# Substitutions in a minibinder against a NIPSNAP domain-containing protein

The target is a NIPSNAP domain-containing protein from Pseudomonadota.

Target sequence: MQSEAIVCEVRYRLDPQKRAEFEEYGRAWVRLIERFGGTHYGFFVPRAAPSNTTISFPGKGRHGEADVAVALFGFPNDAAYRRYRIELPLDPEAAAVIERFAEPPFESYERIFLQPLSGQL

Starting minibinder: MTEKEKEAAHRVKLAALVAYMAIGEGDYSEETLRILRREIAKARAALKDVDGAGAESMTVENVFALARTPEAEKEFGPYPMMP

Predicted complex (target, then binder):
């Protein structure tokens, strides 16, 4: 039995000068995702690495870039994800959030779609 | 504008926005088309006593055409600005 659940990971490249505005954006999107049928698994902002961290598996790993934030959220299936994207801008409160952040407080983003490991949902 | 005219304009705008986003994402799935038809029906209902000819012209084809105009691009260009 294979899950139909869809998980989306968004990786943002930040401008440190806009950190506070980005955090406002993030808090708003956590609420919007959940209001429109999603589950938000976490919105994470950059922090300093712990001291003395090393790379396991030499030659296979590297420290990531410092100004990256990550959002992780999911929907029960593709149709629910599509509904979220189409329905959200139709809502007046959500449209106001979109308009507020029309000049987005991040430099760029990447989005990937993931499947939960078997048994995790 | 009367309140009824404002409501009708709002409903037409939302139907056009759904079509605009569908075009931009290439999403013509049954779920997206269901939402589009729902918003078209709301626009037709709001137009019925305000602009009967406008109500009759609220078809899927005409709303997609509306969504492709330069006016729609000017109004909806920020959408969707969401991950």
């Amino acid at each position: 039995m294979q899950s139909e659940a869809i998980v989306c990971e968004v990786r943002y490249r930040l401008d440190p000068q806009k950190r506070a505005e980005f955090e406002e954006y993030g808090r708003a999107w956590v609420r919007l995702i959940e209001r429109f049928g999603g589950t938000h698994y976490g919105f994470f902002v950059p922090r300093a690495a712990p001291s003395n961290t090393t790379i396991s598996f030499p030659g296979k790993g590297r420290h990531g870039e410092a100004d990256v934030a990550v959002a992780l959220f999911g929907f029960p299936n593709d149709a629910a994800y599509r509904r979220y994207r189409i329905e959200l801008p139709l809502d007046p409160e959500a449209a106001a959030v979109i308009e507020r952040f029309a000049e987005p407080p991040f430099e760029s983003y990447e989005r990937i779609f993931l499947q939960p490991l078997s048994g995790q949902l | 504008m009367t309140e009824k005219e404002k409501e009708a304009a709002h409903r037409v705008k939302l139907a056009a926005l759904v079509a605009y986003m569908a075009i931009g994402e290439g999403d013509y799935s049954e779920e997206t088309l269901r939402i589009l038809r729902r918003e078209i029906a709301k626009a037709r209902a709001a137009l019925k006593d305000v602009d009967g000819a406008g109500a009759e012209s609220m078809t899927v084809e005409n709303v997609f055409a509306l969504a492709r105009t330069p006016e729609a691009e000017k109004e909806f260009g920020p959408y969707p600005m969401m991950p």

All structures and binding outcomes described here are computed rather than measured.

## Trial 1: proline 83 to glutamate

Introduced into the starting binder, the first parent sequence, this substitution produces essentially no change in predicted binding. The terminal proline rests against target Val10 and Trp29, whereas glutamate forms salt bridges with target Arg85 and Arg111. Charge pairing may simply offset the lost packing, and proline is retained.

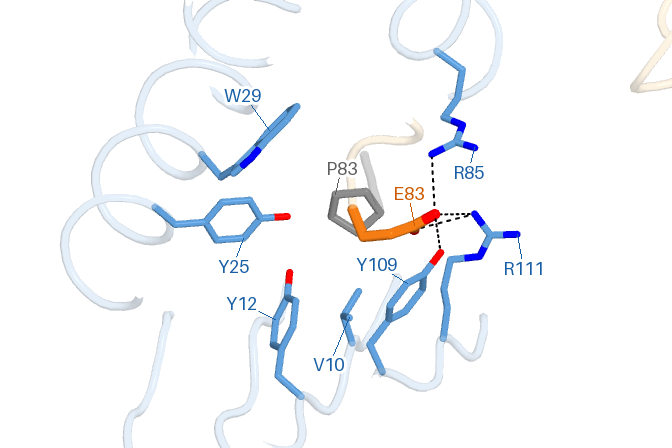
Proline 83 (gray) to glutamate (orange), with target residues including Trp29, Arg85 and Arg111 in blue. These views use one predicted model apiece and draw its polar contacts as dashes; the text counts only contacts that most of the models share.

## Trial 2: arginine 34 to glutamate, arginine 38 to tyrosine, glutamate 39 to tyrosine

Upon these substitutions in helix 2, the modelled complex forms less readily. Binder position 38 loses its salt bridge to target Glu87, Glu34 finds no lasting partner, and Tyr39 merely preserves contact with target Leu90. The missing charge pair may contribute.

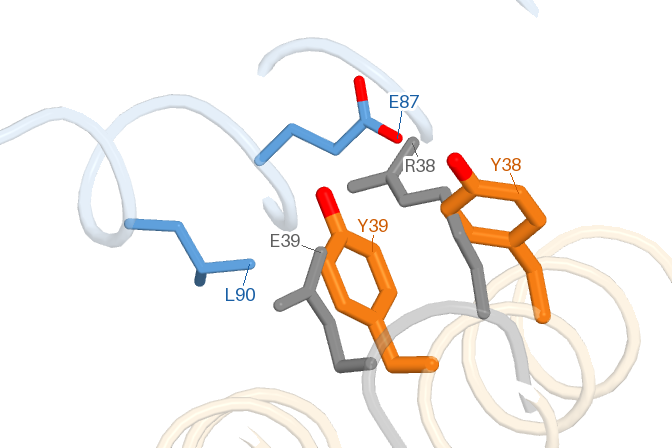
Arginine 38 and glutamate 39 to tyrosine, with target Glu87 and Leu90.

## Trial 3: aspartate 27 to alanine, glutamate 39 to aspartate, methionine 82 to isoleucine

Checked in silico, this combination looks like a large downgrade. In the binder's tail, Ile82 gains target Ile98 but gives up packing against Tyr84 and Arg85. The shorter Asp39 only grazes target Leu90, and Ala27 loses a marginal contact with target Arg82. Their individual effects cannot be separated.

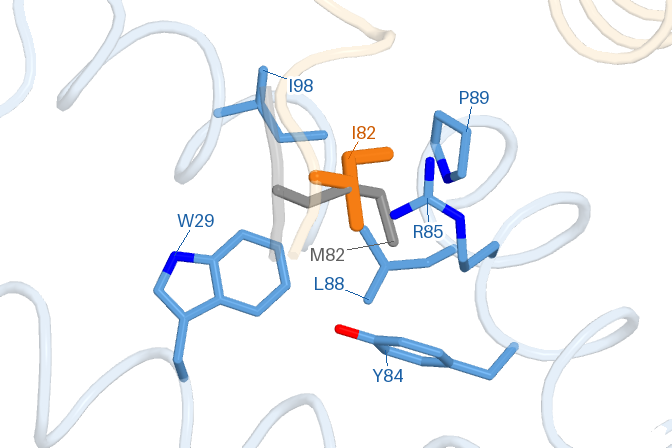
Methionine 82 to isoleucine, with target Trp29, Tyr84, Arg85 and Ile98.

## Trial 4: arginine 38 to asparagine, methionine 81 to arginine, methionine 82 to alanine

Relative to the parent sequence, these substitutions make the predicted interaction weaker. Binder Asn38 loses the salt bridge to target Glu87, Arg81 adds a hydrogen bond to the backbone of target Ala102, and Ala82 packs less extensively than methionine. Any of the three could be responsible.

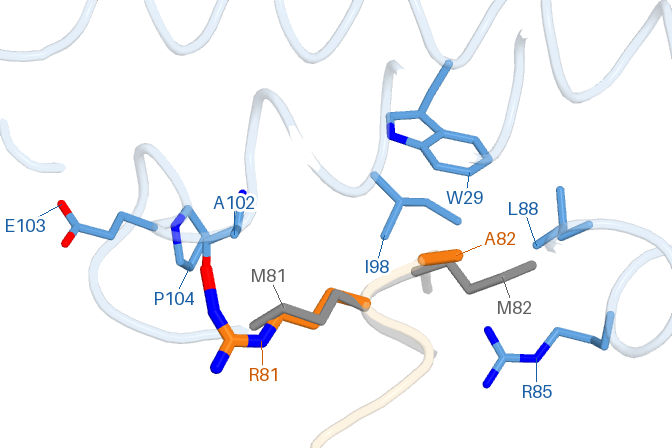
Methionine 81 to arginine and methionine 82 to alanine, with target Trp29, Ile98 and Ala102.

## Trial 5: aspartate 27 to asparagine

With this substitution applied, binding is predicted to be enhanced, and Asn27 enters the parent sequence. This loop residue only brushes target Arg82, and now Ile86, so its own contacts do not explain the gain. Elsewhere, binder Pro78 and Tyr79 gain packing against target Ala102 and Ala95, suggesting a shift in how the binder sits.

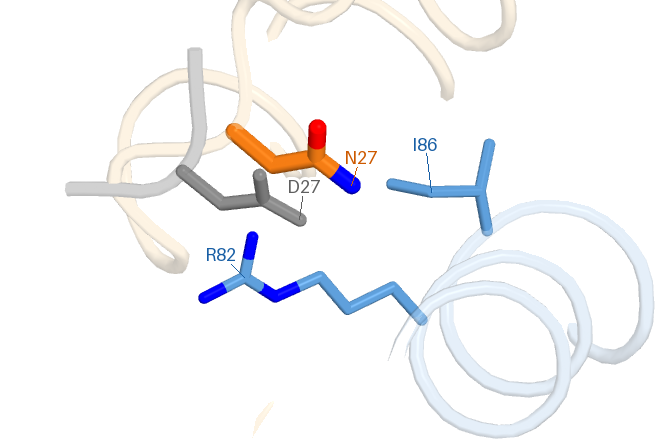
Aspartate 27 to asparagine, with target Arg82 and Ile86.

## Trial 6: asparagine 27 to tryptophan, arginine 38 to lysine, methionine 82 to tryptophan

The expected effect of these substitutions is much weaker binding. Binder Trp27 lies against target Arg82 and Arg85, and Trp82 keeps methionine's partners while adding target Ile98. However, Lys38 loses the bridge to target Glu87, and binder Tyr79 leaves target Pro89. The bulky rings may disturb neighbouring contacts.

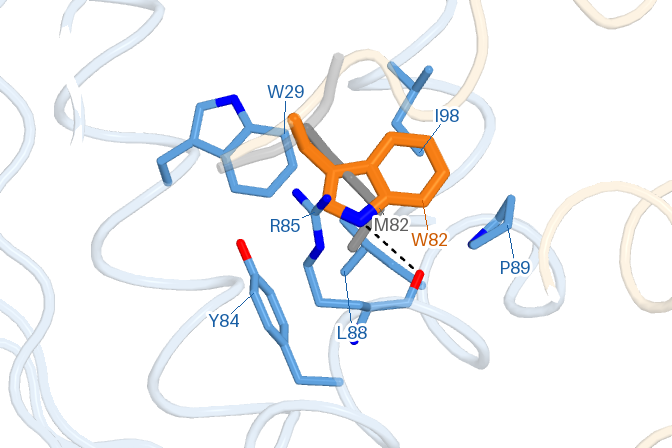
Methionine 82 to tryptophan, with target Trp29, Arg85, Leu88 and Ile98.

## Trial 7: methionine 81 to arginine

Introduced alone into the parent sequence, this helix 5 substitution produces a loss in predicted binding. Arginine meets target Ala102 more fully than methionine does, but binder Pro78 loses that partner and Tyr79 loses target Ala95 and Glu99. The local gain apparently comes at its neighbours' expense.

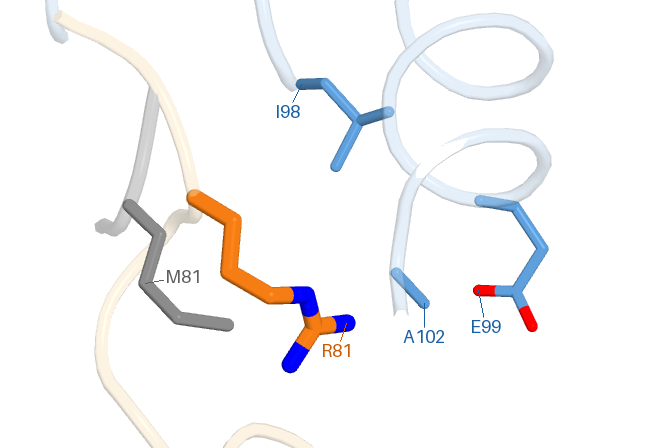
Methionine 81 to arginine, with target Ile98, Glu99 and Ala102.

## Trial 8: lysine 13 to arginine, leucine 17 to isoleucine, proline 80 to leucine

Upon these substitutions, the modelled complex forms more readily, and all three are carried forward. In helix 1, Arg13 forms a salt bridge with target Glu99, which lysine scarcely reaches, while Ile17 keeps target Pro89 but releases Leu90. Binder Leu80 preserves a backbone hydrogen bond to target Arg85. The new bridge plausibly helps, although it is not tested alone and binder Arg38 loses its own.

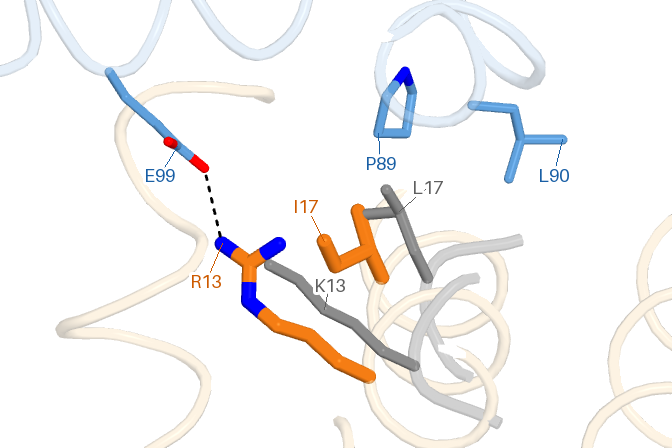
Lysine 13 to arginine and leucine 17 to isoleucine, with target Pro89, Leu90 and Glu99.

## Trial 9: methionine 21 to glutamate

Assessed computationally, this helix 1 substitution appears to be a large downgrade. Methionine covers target Arg85, Ile86 and Pro89, whereas glutamate offers only a salt bridge to Arg85. That pairing probably cannot repay the cost of placing a charge beside a nonpolar surface.

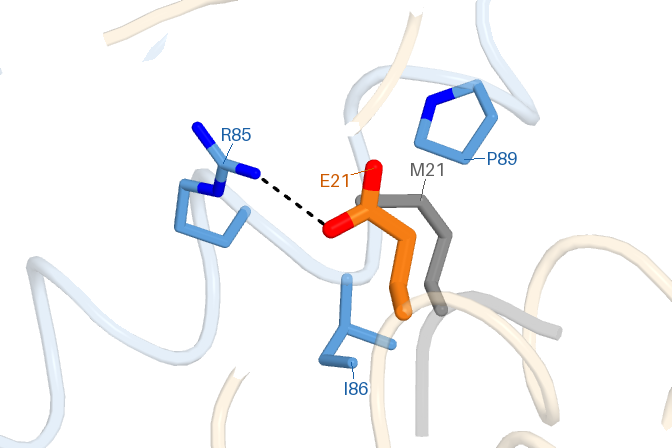
Methionine 21 to glutamate, with target Arg85, Ile86 and Pro89.

## Trial 10: glutamate 31 to alanine, glutamate 39 to phenylalanine, tyrosine 79 to phenylalanine

Relative to the parent sequence, this combination makes the predicted interaction far weaker. Both phenylalanines preserve their predecessors' packing, but Phe79 lacks the hydroxyl to bond with target Glu99, and Ala31 cannot pair with target Arg83. Binder Arg13 also loses its bridge. These polar interactions seem to matter collectively.

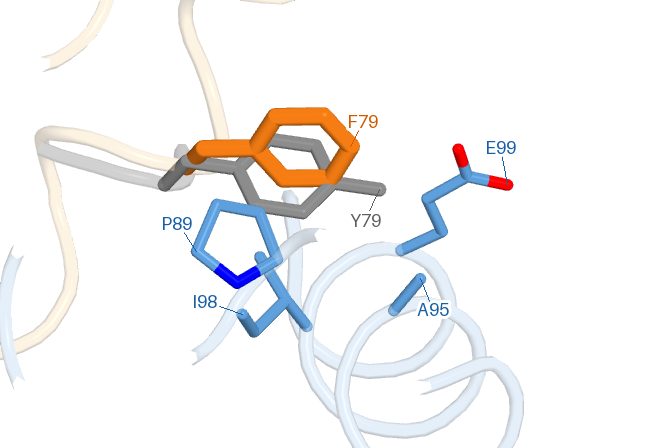
Tyrosine 79 to phenylalanine, with target Pro89, Ala95, Ile98 and Glu99.

## Trial 11: methionine 82 to alanine

With this substitution applied alone, predicted binding is enhanced, and Ala82 joins the parent sequence. Alanine keeps target Trp29 and Ile98 and exchanges Phe101 for Leu88. The backbones of binder residues 80 and 82 gain hydrogen bonds to target Arg111, perhaps because a small side chain lets the tail settle. The loss in trial 4 may therefore reflect the accompanying substitutions or the earlier parent.

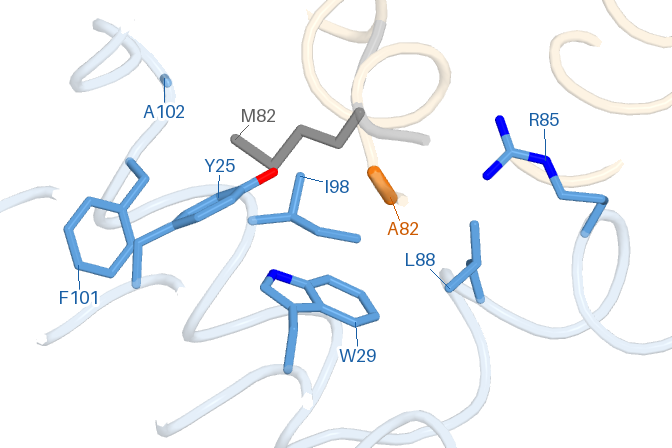
Methionine 82 to alanine, with target Trp29, Leu88, Ile98 and Phe101.

## Trial 12: methionine 21 to glutamate, with Ala82 present

The expected effect of this substitution is again much weaker binding. Methionine now packs only against target Ile86, yet trading that contact for a bridge to Arg85 remains costly, reinforcing the case for a hydrophobic residue here.

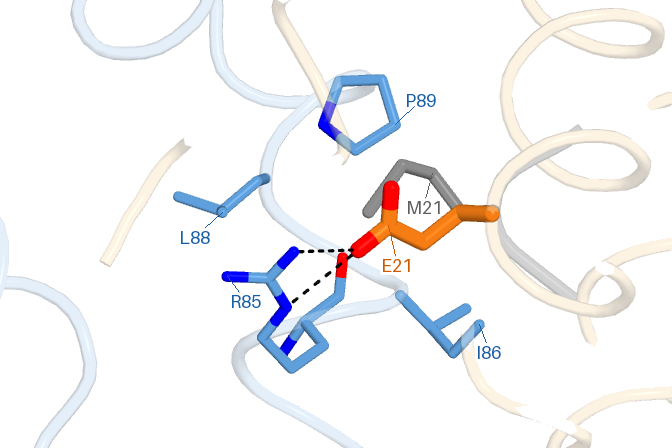
Methionine 21 to glutamate, with target Arg85, Ile86, Leu88 and Pro89.

## Trial 13: asparagine 27 to tyrosine, proline 78 to phenylalanine, proline 83 to leucine

Introduced into the parent sequence, these substitutions produce a large loss in predicted binding. Binder Phe78 gains target Ile98 and Glu99, but Tyr27 loses target Ile86. Binder Leu83 exchanges target Tyr25 and Trp29 for Val10 and Tyr12 and drops its backbone bond to Arg111. Removing two prolines may also loosen the binder's C-terminal segment.

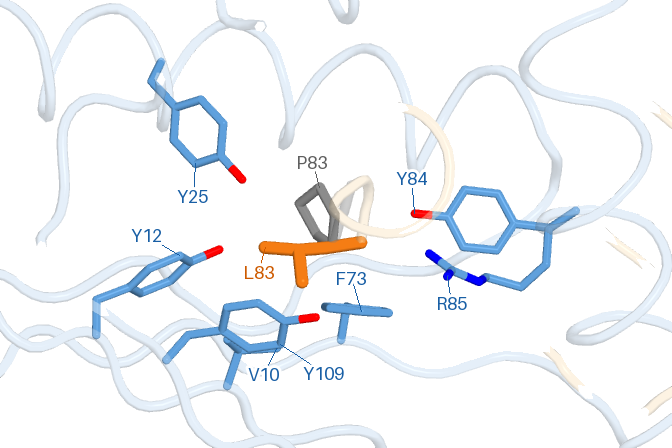
Proline 83 to leucine, with target Val10, Tyr12, Tyr25 and Phe73.

## Trial 14: glutamate 25 to glutamine, asparagine 27 to tryptophan, proline 83 to arginine

Upon these substitutions, the modelled complex forms far less readily. In helix 1, Gln25 loses the salt bridge to target Arg85, while binder Arg83 brings a positive charge near that same residue. The electrostatic penalty probably outweighs the broader packing of binder Trp27.

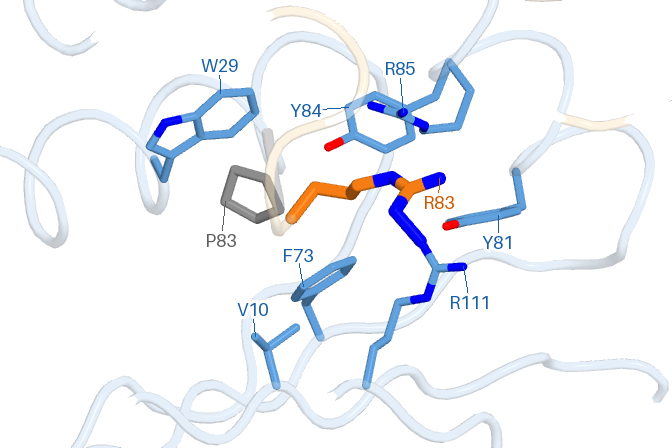
Proline 83 to arginine, with target Phe73, Arg85 and Arg111.

## Trial 15: arginine 13 to tryptophan, glutamate 31 to aspartate, alanine 82 to lysine

Checked in silico, this set looks like a major downgrade. Binder Asp31 still pairs with target Arg83, but Trp13 forfeits the bridge to target Glu99. Binder Lys82 replaces a compact methyl group with a positive chain beside target Arg85, where repulsion is likely.

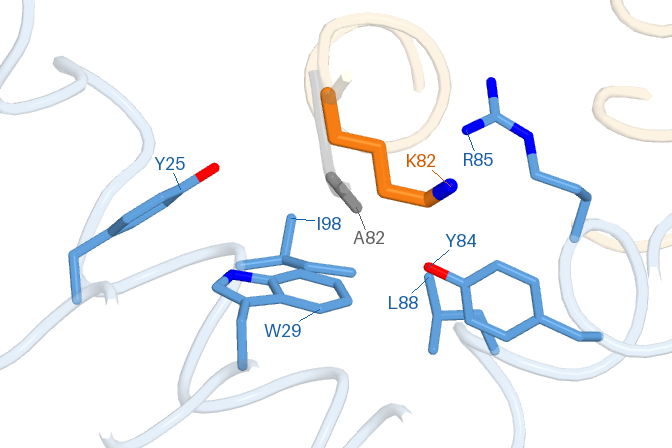
Alanine 82 to lysine, with target Trp29, Arg85 and Leu88.

## Trial 16: glutamate 25 to glutamine, leucine 80 to arginine, alanine 82 to tryptophan

Relative to the parent sequence, these substitutions make the computed interaction far weaker. Binder Gln25 trades its salt bridge for a hydrogen bond to the backbone of target Arg85. Binder Arg80 loses its backbone bonds to target Arg85 and Arg111, and Trp82 loses its bond to the latter. Added charge and bulk may unseat the tail.

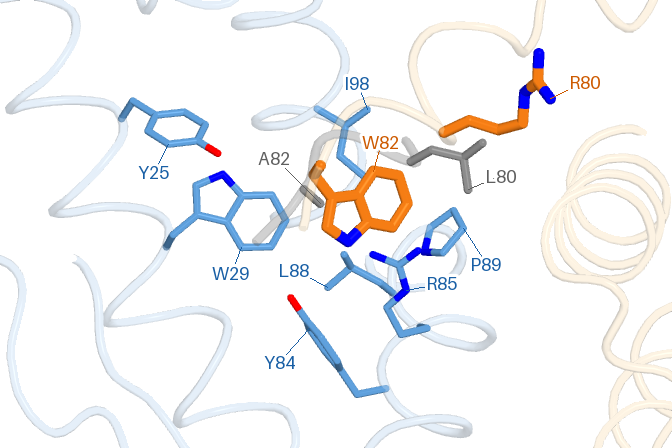
Leucine 80 to arginine and alanine 82 to tryptophan, with target Trp29, Arg85 and Ile98.

## Trial 17: leucine 14 to tyrosine, glycine 26 to tyrosine, leucine 80 to glutamate

With these substitutions applied, predicted binding is greatly reduced. In helix 1, Tyr14 keeps target Leu90 but loses Pro89. Binder Tyr26 gains a backbone bond to target Arg82, while Glu80 loses one to target Arg111. Replacing glycine could also strain the binder's loop, but no single cause is isolated.

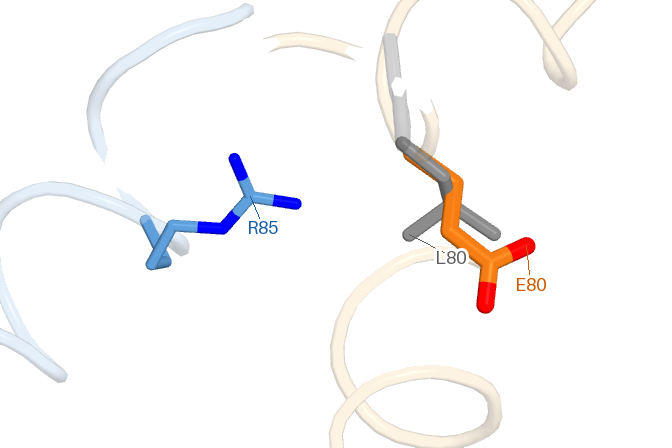
Leucine 80 to glutamate, with target Arg85.

## The resulting design and the target's preferences

The best design arises in trial 11 and is predicted to bind far better than the starting sequence. It carries the new residues Arg13, Ile17, Asn27, Leu80 and Ala82.

Final sequence: MTEKEKEAAHRVRLAAIVAYMAIGEGNYSEETLRILRREIAKARAALKDVDGAGAESMTVENVFALARTPEAEKEFGPYLMAP

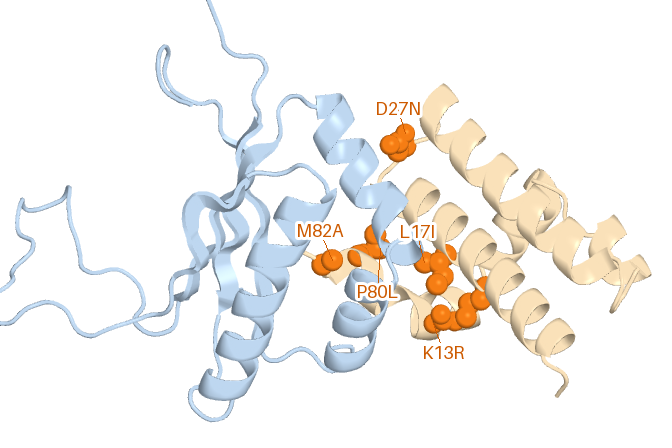
The final complex, with the target pale blue, the binder pale orange and substituted side chains as orange spheres.

The predictions favor hydrophobic side chains at binder positions 14, 17, 18, 21 and 35, covering target Ile86, Pro89 and Leu90, with the clearest evidence for Met21. Around this patch, binder Arg13, Glu25 and Glu31 pair with target Glu99, Arg85 and Arg83, respectively, and binder Tyr79 supplies both packing and a hydrogen bond, although these four are tested only in combinations. At binder position 27, neutral asparagine is preferred to aspartate.

At the binder's C terminus, the predictions favor methionine over arginine at 81 and a small residue at 82, with the backbone free to bond to target Arg85 and Arg111. Binder Pro83 fits against the target's aromatic rings, though glutamate does about as well in the starting design. The predictions argue against glutamate at 21 and, less directly, against positive charge at 80, 82 or 83 and large aromatic residues at 27 or 82.